Substitutions in a nanobody designed against a DUF4911 domain-containing protein

The target is a DUF4911 domain-containing protein from a Deltaproteobacteria bacterium.

Target sequence: MTKDPTSNKNHPPREIWVLCKVPREEIFYMRYNLEAYEGVGIPTTLPGREGLVKVITTEEQRKELEEILIAFADDISLEIIEWGAND

Starting nanobody, numbered sequentially rather than by an antibody scheme: QVQLVESGGGLVQAGGSLRLSCAASGYTSSIDLIGWFRQAPGKEREGVAAMSWNGDITLYADSVKGRFTISRDKGKNTVYLQMDSLKPEDTATYYCAAWERLGRFSKSQHWGQGTQVTVSS

The predicted pose of the binder on its target:
Amino acid sequence: MTKDPTSNKNHPPREIWVLCKVPREEIFYMRYNLEAYEGVGIPTTLPGREGLVKVITTEEQRKELEEILIAFADDISLEIIEWGAND
Amino acid sequence: QVQLVESGGGLVQAGGSLRLSCAASGYTSSIDLIGWFRQAPGKEREGVAAMSWNGDITLYADSVKGRFTISRDKGKNTVYLQMDSLKPEDTATYYCAAWERLGRFSKSQHWGQGTQVTVSS
């Protein structure tokens, strides 16, 4: 059986991200809760961009992450800015 | 109710070290996350380091990674911030803070009164 070069696109689930704005004093609580929901998203602060947190996840996990972020929105004044992907 | 009392602040030369202590008392069984925040004049209060009460998770601001270490003494309900290689930019009032989880997504925050750290050049 020969492999078609185009069939070698068996990459891990597509990585996506969401950009959030969060008051600076709430960032640690956001990061803590995301780490406690192991594997749902990896928060990264952006250098020089106060209050911006990018959360890296996968298309498979998007729904769960979004539900968590919406639940946070009223408690820590989290604002979802945009979703994106590495395309 | 949770009460938090900081100690260990002071004046130190750049390159020096300080160790901050935070004594937690009261109803500490519901504490979820505890850590250190700082506020310099004219700036928003920002997180420095935090850890889960059970010790499984630690968080650091990028500006202090490799220089500051958070730790906890379970026997005394005391949280420490070891601050090494201090810079003038670390000058701030440092606050101990704790979060209690009240429900799945609701929380209560508790703050100490703060301790001053001044780093001279």
């Amino acid at each position: 059986m020969t492999k078609d070069p185009t069939s070698n696109k068996n990459h891990p689930p597509r990585e996506i991200w969401v950009l959030c704005k969060v008051p600076r004093e709430e960032i640690f609580y956001m990061r803590y809760n995301l780490e406690a929901y192991e594997g749902v998203g990896i928060p990264t602060t952006l250098p020089g961009r106060e209050g911006l947190v990018k959360v890296i996840t996968t298309e498979e996990q998007r729904k769960e992450l979004e539900e968590i972020l919406i639940a946070f929105a009223d408690d820590i004044s989290l604002e979802i800015i945009e979703w994106g992907a590495n395309d | 109710q949770v009460q938090l009392v900081e100690s260990g602040g002071g004046l130190v030369q750049a390159g020096g070290s300080l160790r901050l202590s935070c004594a937690a008392s009261g109803y500490t069984s519901s504490i979820d996350l505890i850590g250190w925040f700082r506020q310099a004049p004219g700036k928003e209060r920002e997180g420095v380091a935090a850890m889960s009460w059970n010790g499984d998770i630690t968080l650091y601001a990028d500006s202090v990674k490799g220089r500051f270490t958070i730790s906890r003494d379970k026997g005394k309900n005391t949280v420490y911030l070891q601050m090494d290689s201090l810079k003038p930019e670390d000058t701030a009032t440092y606050y101990c803070a704790a979060w209690e989880r009240l429900g799945r997504f609701s929380k209560s925050q508790h703050w100490g009164q703060g301790t001053q750290v001044t780093v001279s050049s």

Every structure and outcome here comes from a computational prediction, not from a laboratory measurement.

Trial 1. The first substitution is Q to Y at position 109 in the binder's CDR3, where the glutamine hydrogen bonds to target E26. Computed binding stays about level, and the starting sequence remains the working design. The tyrosine keeps that bond, rests against E26 and adds a hydrogen bond to the backbone of target E25, but these extra contacts bring no evident benefit.

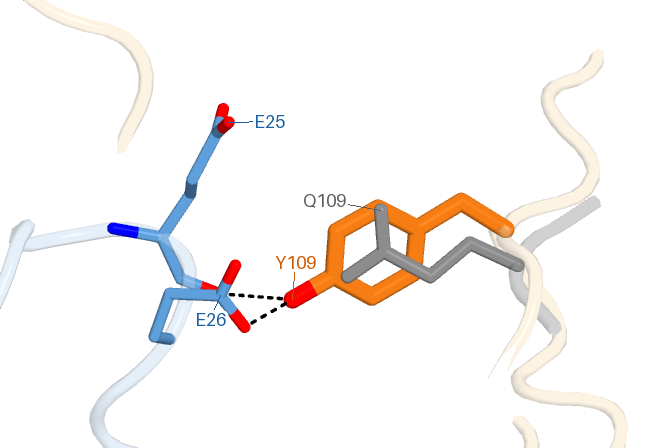
Q to Y at binder position 109, with the old side chain in gray, the new one in orange, and target E25 and E26 in blue. In every panel, a dashed line is a polar contact in that particular model; only those that persist from model to model count as bonds in the text.

Trial 2. In CDR1, D to Y at position 32 replaces an aspartate that lies against target Y32 and hydrogen bonds to it, with one bond involving the backbone. The substitution is predicted to weaken binding and is set aside. The variant cannot be placed reliably on the target, so lost hydrogen bonding and added bulk are only possible explanations.

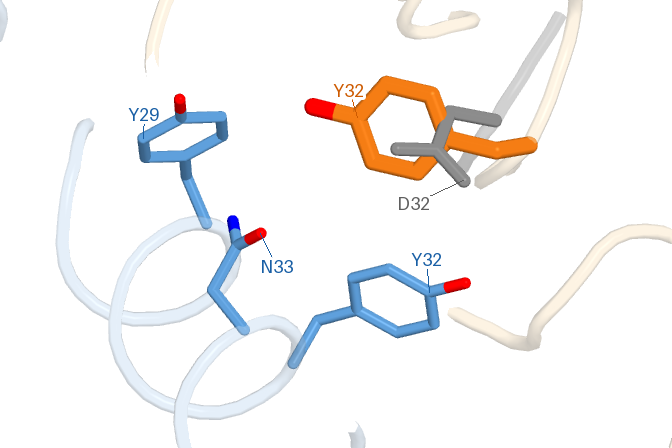
D to Y at binder position 32, with target Y29, Y32 and N33.

Trial 3. Next along CDR1, L to K at position 33 changes a leucine that nestles against target Y29 and Y32. Computed binding goes down sharply, and the leucine stays. No dependable model of the complex emerges. A likely reason is that a charged amine is costly to bury beside aromatic rings, where a branched hydrocarbon sheds water easily.

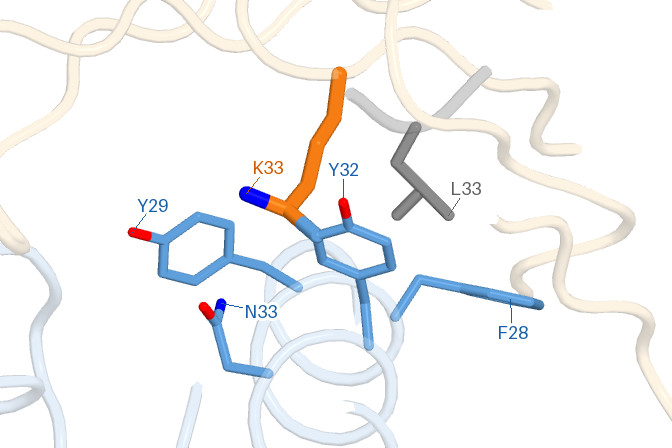
L to K at binder position 33, with target F28, Y29, Y32 and N33.

Trial 4. The substitution A to L at position 50 enlarges a CDR2 residue whose methyl group touches target F28. This is predicted to weaken binding, so alanine is retained. The variant's bound arrangement is uncertain. Since both residues are nonpolar, a shortage of room beside F28 is a more plausible cause than mismatched chemistry.

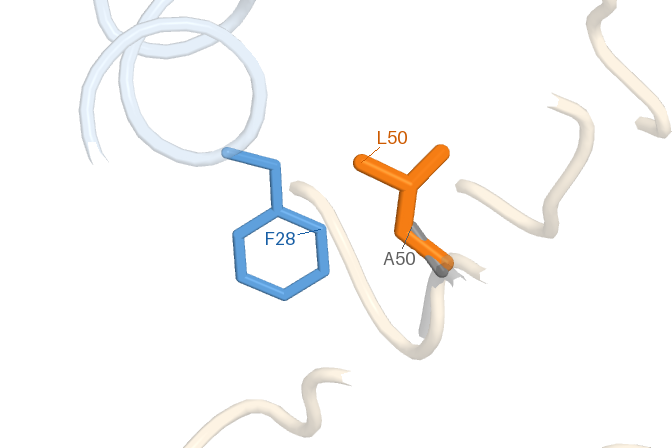
A to L at binder position 50, beside target F28.

Trial 5. Also in CDR2, L to P at position 59 removes a leucine that spans target F28, R31 and Y32. Computed binding hardly moves, and the working design is unchanged. Proline keeps only the contact with F28, which suggests that the leucine's reach to R31 and Y32 contributes little.

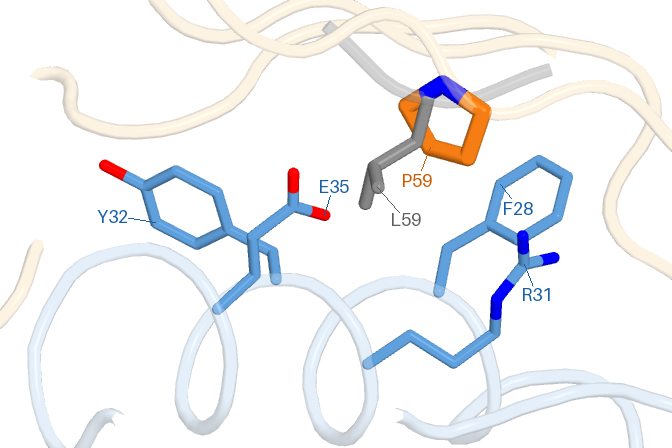
L to P at binder position 59, with target F28, R31, Y32 and E35.

Trial 6. With L to Q at position 33, a neutral amide takes the place of the CDR1 leucine that meets target Y29 and Y32. Computed binding goes down, and the substitution is dropped. There is no trustworthy structure to inspect. Glutamine costs less than lysine does, consistent with a nonpolar site that disfavors polarity and tolerates a charge still less.

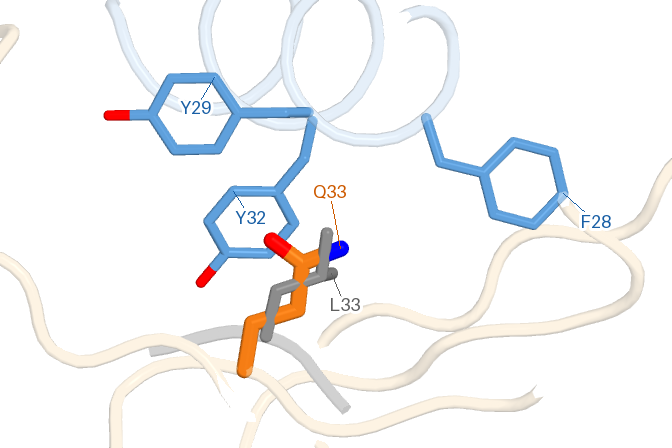
L to Q at binder position 33, with target F28, Y29 and Y32.

Trial 7. The substitution D to R at position 32 reverses the charge of the CDR1 residue hydrogen bonded to target Y32. It is predicted to weaken binding, and aspartate stays. The modelled placement is too uncertain to reveal new contacts. Arginine's length or its positive charge could be responsible, and this trial cannot separate them.

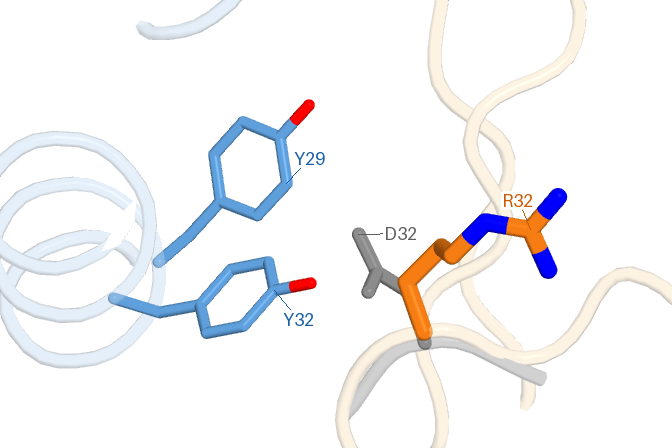
D to R at binder position 32, near target Y29 and Y32.

Trial 8. In CDR3, F to Y at position 105 adds a hydroxyl to a ring that sits against target A71. Computed binding is essentially unchanged, so the working design keeps phenylalanine. Tyrosine makes the same contact with A71, and in this setting its hydroxyl appears neither to help nor to interfere.

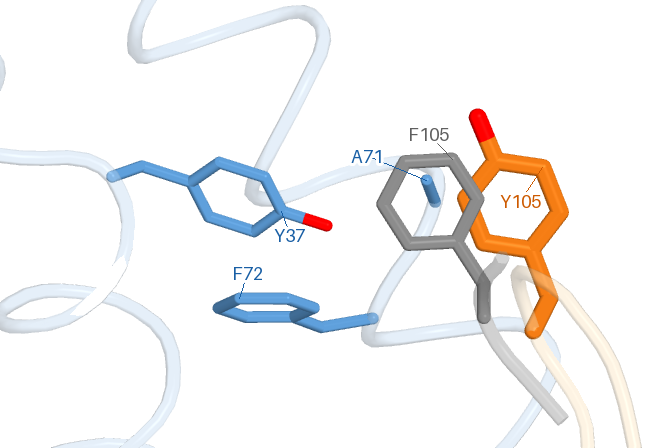
F to Y at binder position 105, with target Y37, A71 and F72.

Trial 9. The substitution R to S at position 101 shortens a CDR3 side chain that hydrogen bonds to target N33. Predicted binding holds steady, and the change is not adopted. Serine loses the bond and only grazes target Y29. Elsewhere, binder D32 gains a hydrogen bond to target Y29, binder W99 gains one to target E26, and binder L33 reaches target F28. These may offset the loss, or the original bond may be worth little.

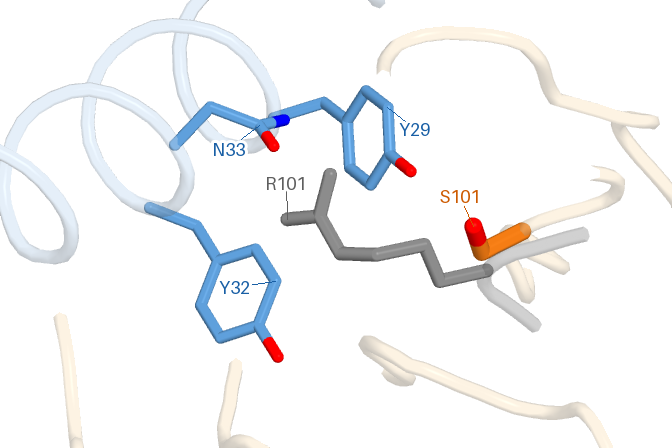
R to S at binder position 101, with target Y29, Y32 and N33.

Trial 10. At the same site, R to I at position 101 exchanges the hydrogen bond partner of target N33 for a branched hydrocarbon. Again computed binding is about the same, and arginine remains. Isoleucine leans on target Y29, while binder L59 loses touch with target Y32. Tolerance of two such different replacements suggests that neither the charge nor the bond to N33 is essential.

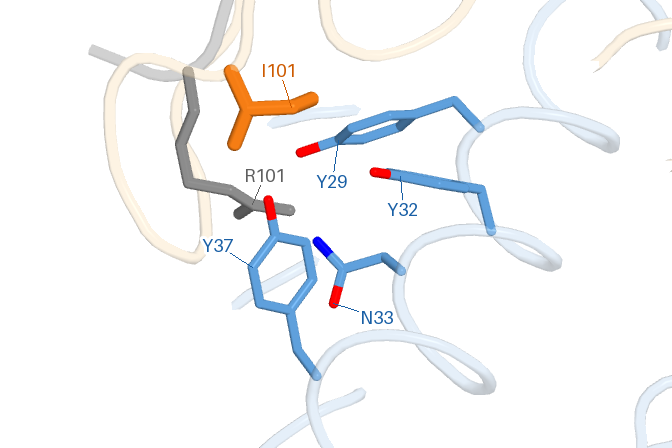
R to I at binder position 101, with target Y29, Y32, N33 and Y37.

Trial 11. Back in CDR1, D to F at position 32 puts a nonpolar ring where aspartate touches and hydrogen bonds to target Y32. There is little change in computed binding, and the working design keeps aspartate. The ring lies against target Y29 and Y32. Binder E44 gains a salt bridge to target R24, binder R104 a hydrogen bond to target Y37, and binder F105 a backbone hydrogen bond to target Y29. These contacts may repay the lost bonds. Bulk alone therefore seems unlikely to explain the result with tyrosine in trial 2.

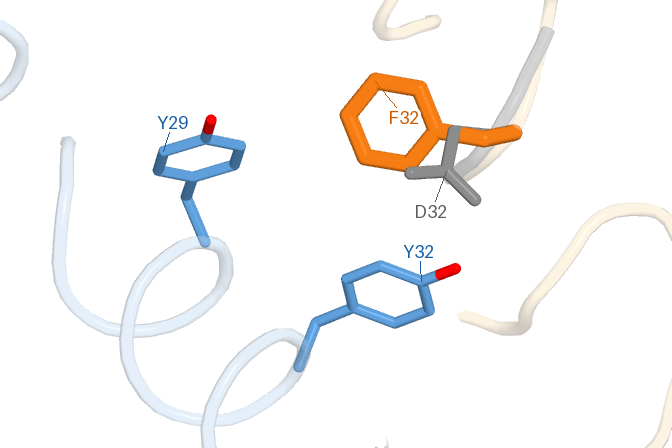
D to F at binder position 32, near target Y29 and Y32.

Trial 12. The substitution A to P at position 50 alters the CDR2 alanine in contact with target F28. Computed binding goes down, and proline is discarded. The prediction settles on no reliable complex. Proline is larger than alanine, restricts the backbone and lacks an amide hydrogen, any of which might disturb the fit.

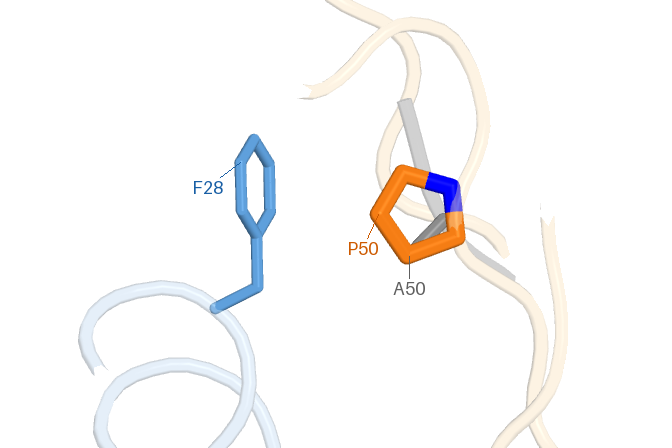
A to P at binder position 50, beside target F28.

Trial 13. With A to Y at position 50, an aromatic ring replaces the methyl group facing target F28. This too is predicted to weaken binding and is not kept. Its contacts cannot be assigned with confidence. Leucine, proline and tyrosine differ in chemistry but all exceed alanine in size, so limited space is the simplest inference.

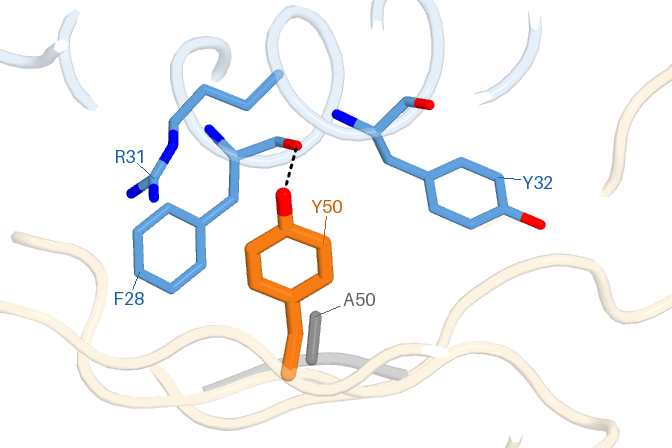
A to Y at binder position 50, with target F28, R31 and Y32.

Trial 14. In CDR3, W to Y at position 99 changes the aromatic residue resting on target Y29. Computed binding goes up by a large margin, and the variant becomes the working design. Tyrosine preserves the contact with Y29, and binder framework residue R45 gains a hydrogen bond from its backbone to that of target E25. The smaller ring may let the surfaces settle together more comfortably, although the contacts do not fully explain so large a gain.

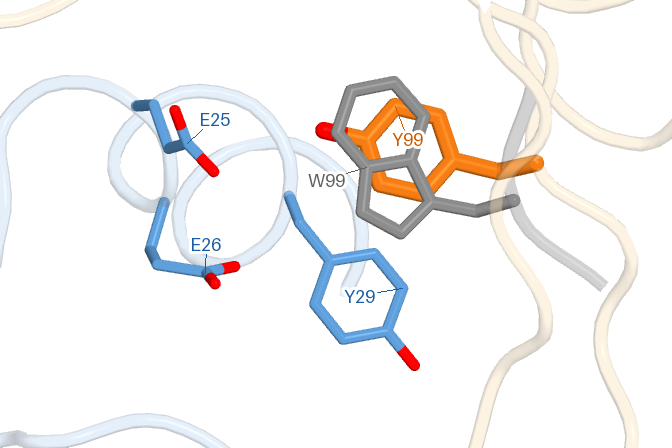
W to Y at binder position 99, with target E25, E26 and Y29.

Trial 15. The substitution F to Y at position 105 recurs in the new working design, where this CDR3 ring touches target I68, A71 and F72. This time it is predicted to weaken binding, and phenylalanine stays. Tyrosine holds those contacts and also reaches target E38, while binder I57 parts from target E35. The ring now occupies a broader nonpolar patch than in trial 8, which may make a hydroxyl harder to accommodate. The same substitution can thus behave differently after a change elsewhere.

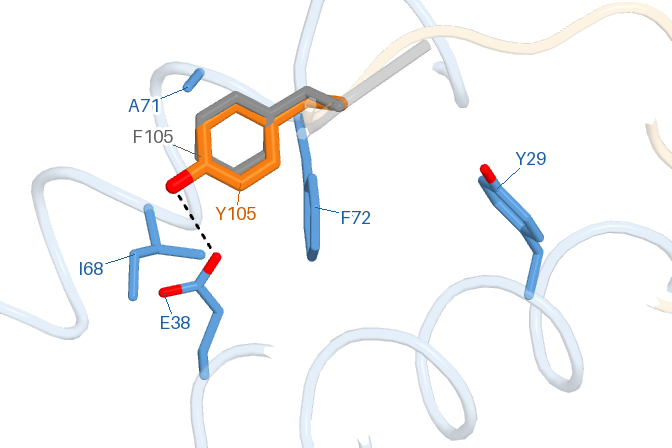
F to Y at binder position 105, with target Y29, E38, I68, A71 and F72.

Trial 16. Further along CDR3, K to N at position 107 replaces a lysine that forms salt bridges with target E26 and D75 and lies along target Y29. The substitution is predicted to strengthen binding and joins Y99 in the working design. Asparagine hydrogen bonds to E26 and still touches Y29. Binder D32 now contacts and hydrogen bonds to target Y29, and binder L33 reaches target F28. In the framework, R45 loses its backbone bond to target E25, and E46 loses its contact and salt bridge with target R24. Salt bridges must repay the cost of stripping water from their charges, so a compact neutral amide and closer CDR1 packing may be the better trade.

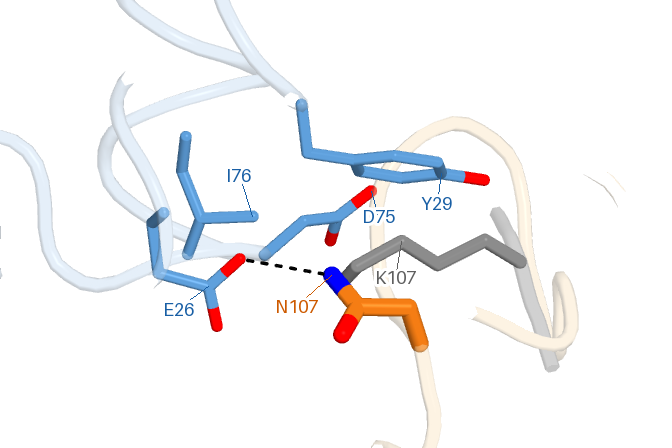
K to N at binder position 107, with target E26, Y29, D75 and I76.

Trial 17. The substitution Q to L at position 109 removes the CDR3 amide that hydrogen bonds to target E26. Computed binding goes up, and leucine is carried forward with Y99 and N107. It rests against target E25, while binder D32 gives up a hydrogen bond to target Y32. Glutamate has a nonpolar stem that leucine may fit well. The contacts alone do not explain why this helps when tyrosine, tried in the starting design, makes no difference.

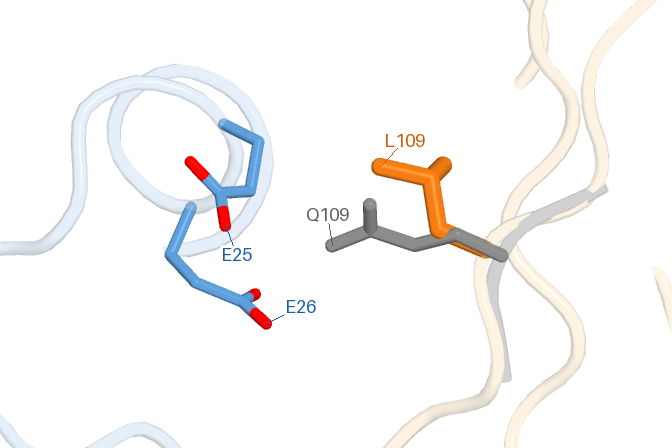
Q to L at binder position 109, near target E25 and E26.

Trial 18. In CDR1, D to S at position 32 shortens and neutralizes a residue that now hydrogen bonds to target Y29 and touches both target Y29 and Y32. Computed binding goes down steeply, and aspartate is retained. Serine keeps only the contact with Y32. Losing hold of Y29 is a plausible cause, in keeping with the earlier tolerance of phenylalanine, which touches both rings. Tyrosine and arginine show, however, that a longer side chain is not sufficient.

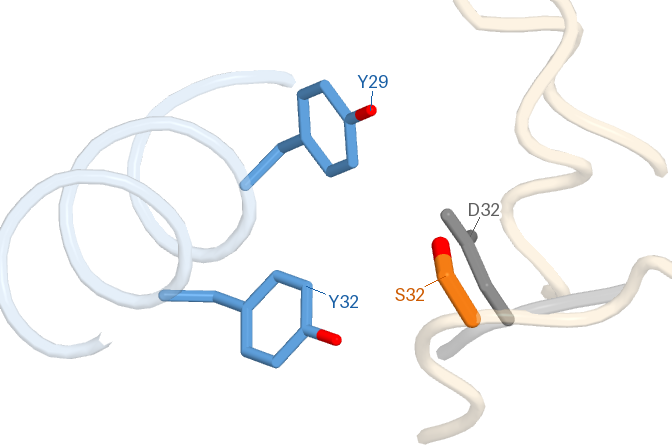
D to S at binder position 32, near target Y29 and Y32.

The best design overall is the one from trial 17, which combines W to Y at position 99, K to N at position 107 and Q to L at position 109. Its interface is modelled with confidence, and its computed binding is far above that of the starting nanobody.

Final sequence: QVQLVESGGGLVQAGGSLRLSCAASGYTSSIDLIGWFRQAPGKEREGVAAMSWNGDITLYADSVKGRFTISRDKGKNTVYLQMDSLKPEDTATYYCAAYERLGRFSNSLHWGQGTQVTVSS

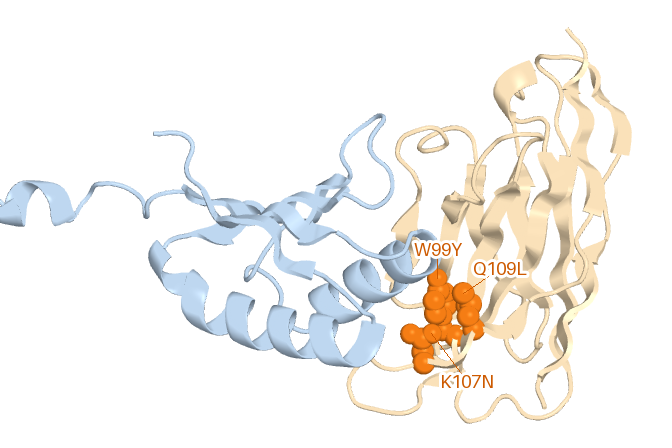
The whole final complex, with the target in pale blue, the binder in pale orange and the side chains that differ from the start as orange spheres.

The predictions favor a binder that fits closely around the target's helical aromatic patch of F28, Y29 and Y32. On the binder, that means a nonpolar leucine at position 33, a small alanine at 50, and tyrosine rather than tryptophan at 99. Aspartate at 32 engages both target tyrosines, and phenylalanine is its only tolerated replacement among those tried. Beside target E25 and E26, the preference is for neutral residues, asparagine at 107 and leucine at 109, even though the surface is acidic. Phenylalanine at 105 covers a second patch around target I68, A71 and F72. Binder positions 59 and 101 appear permissive, at least in the starting design.

The predictions argue against lysine or glutamine at 33, larger residues or proline at 50, and tyrosine, arginine or serine at 32. They also disfavor a hydroxyl on the ring at 105 once it sits in its nonpolar patch. On this target, computed binding appears to depend more on how well each side chain fits than on adding hydrogen bonds or salt bridges.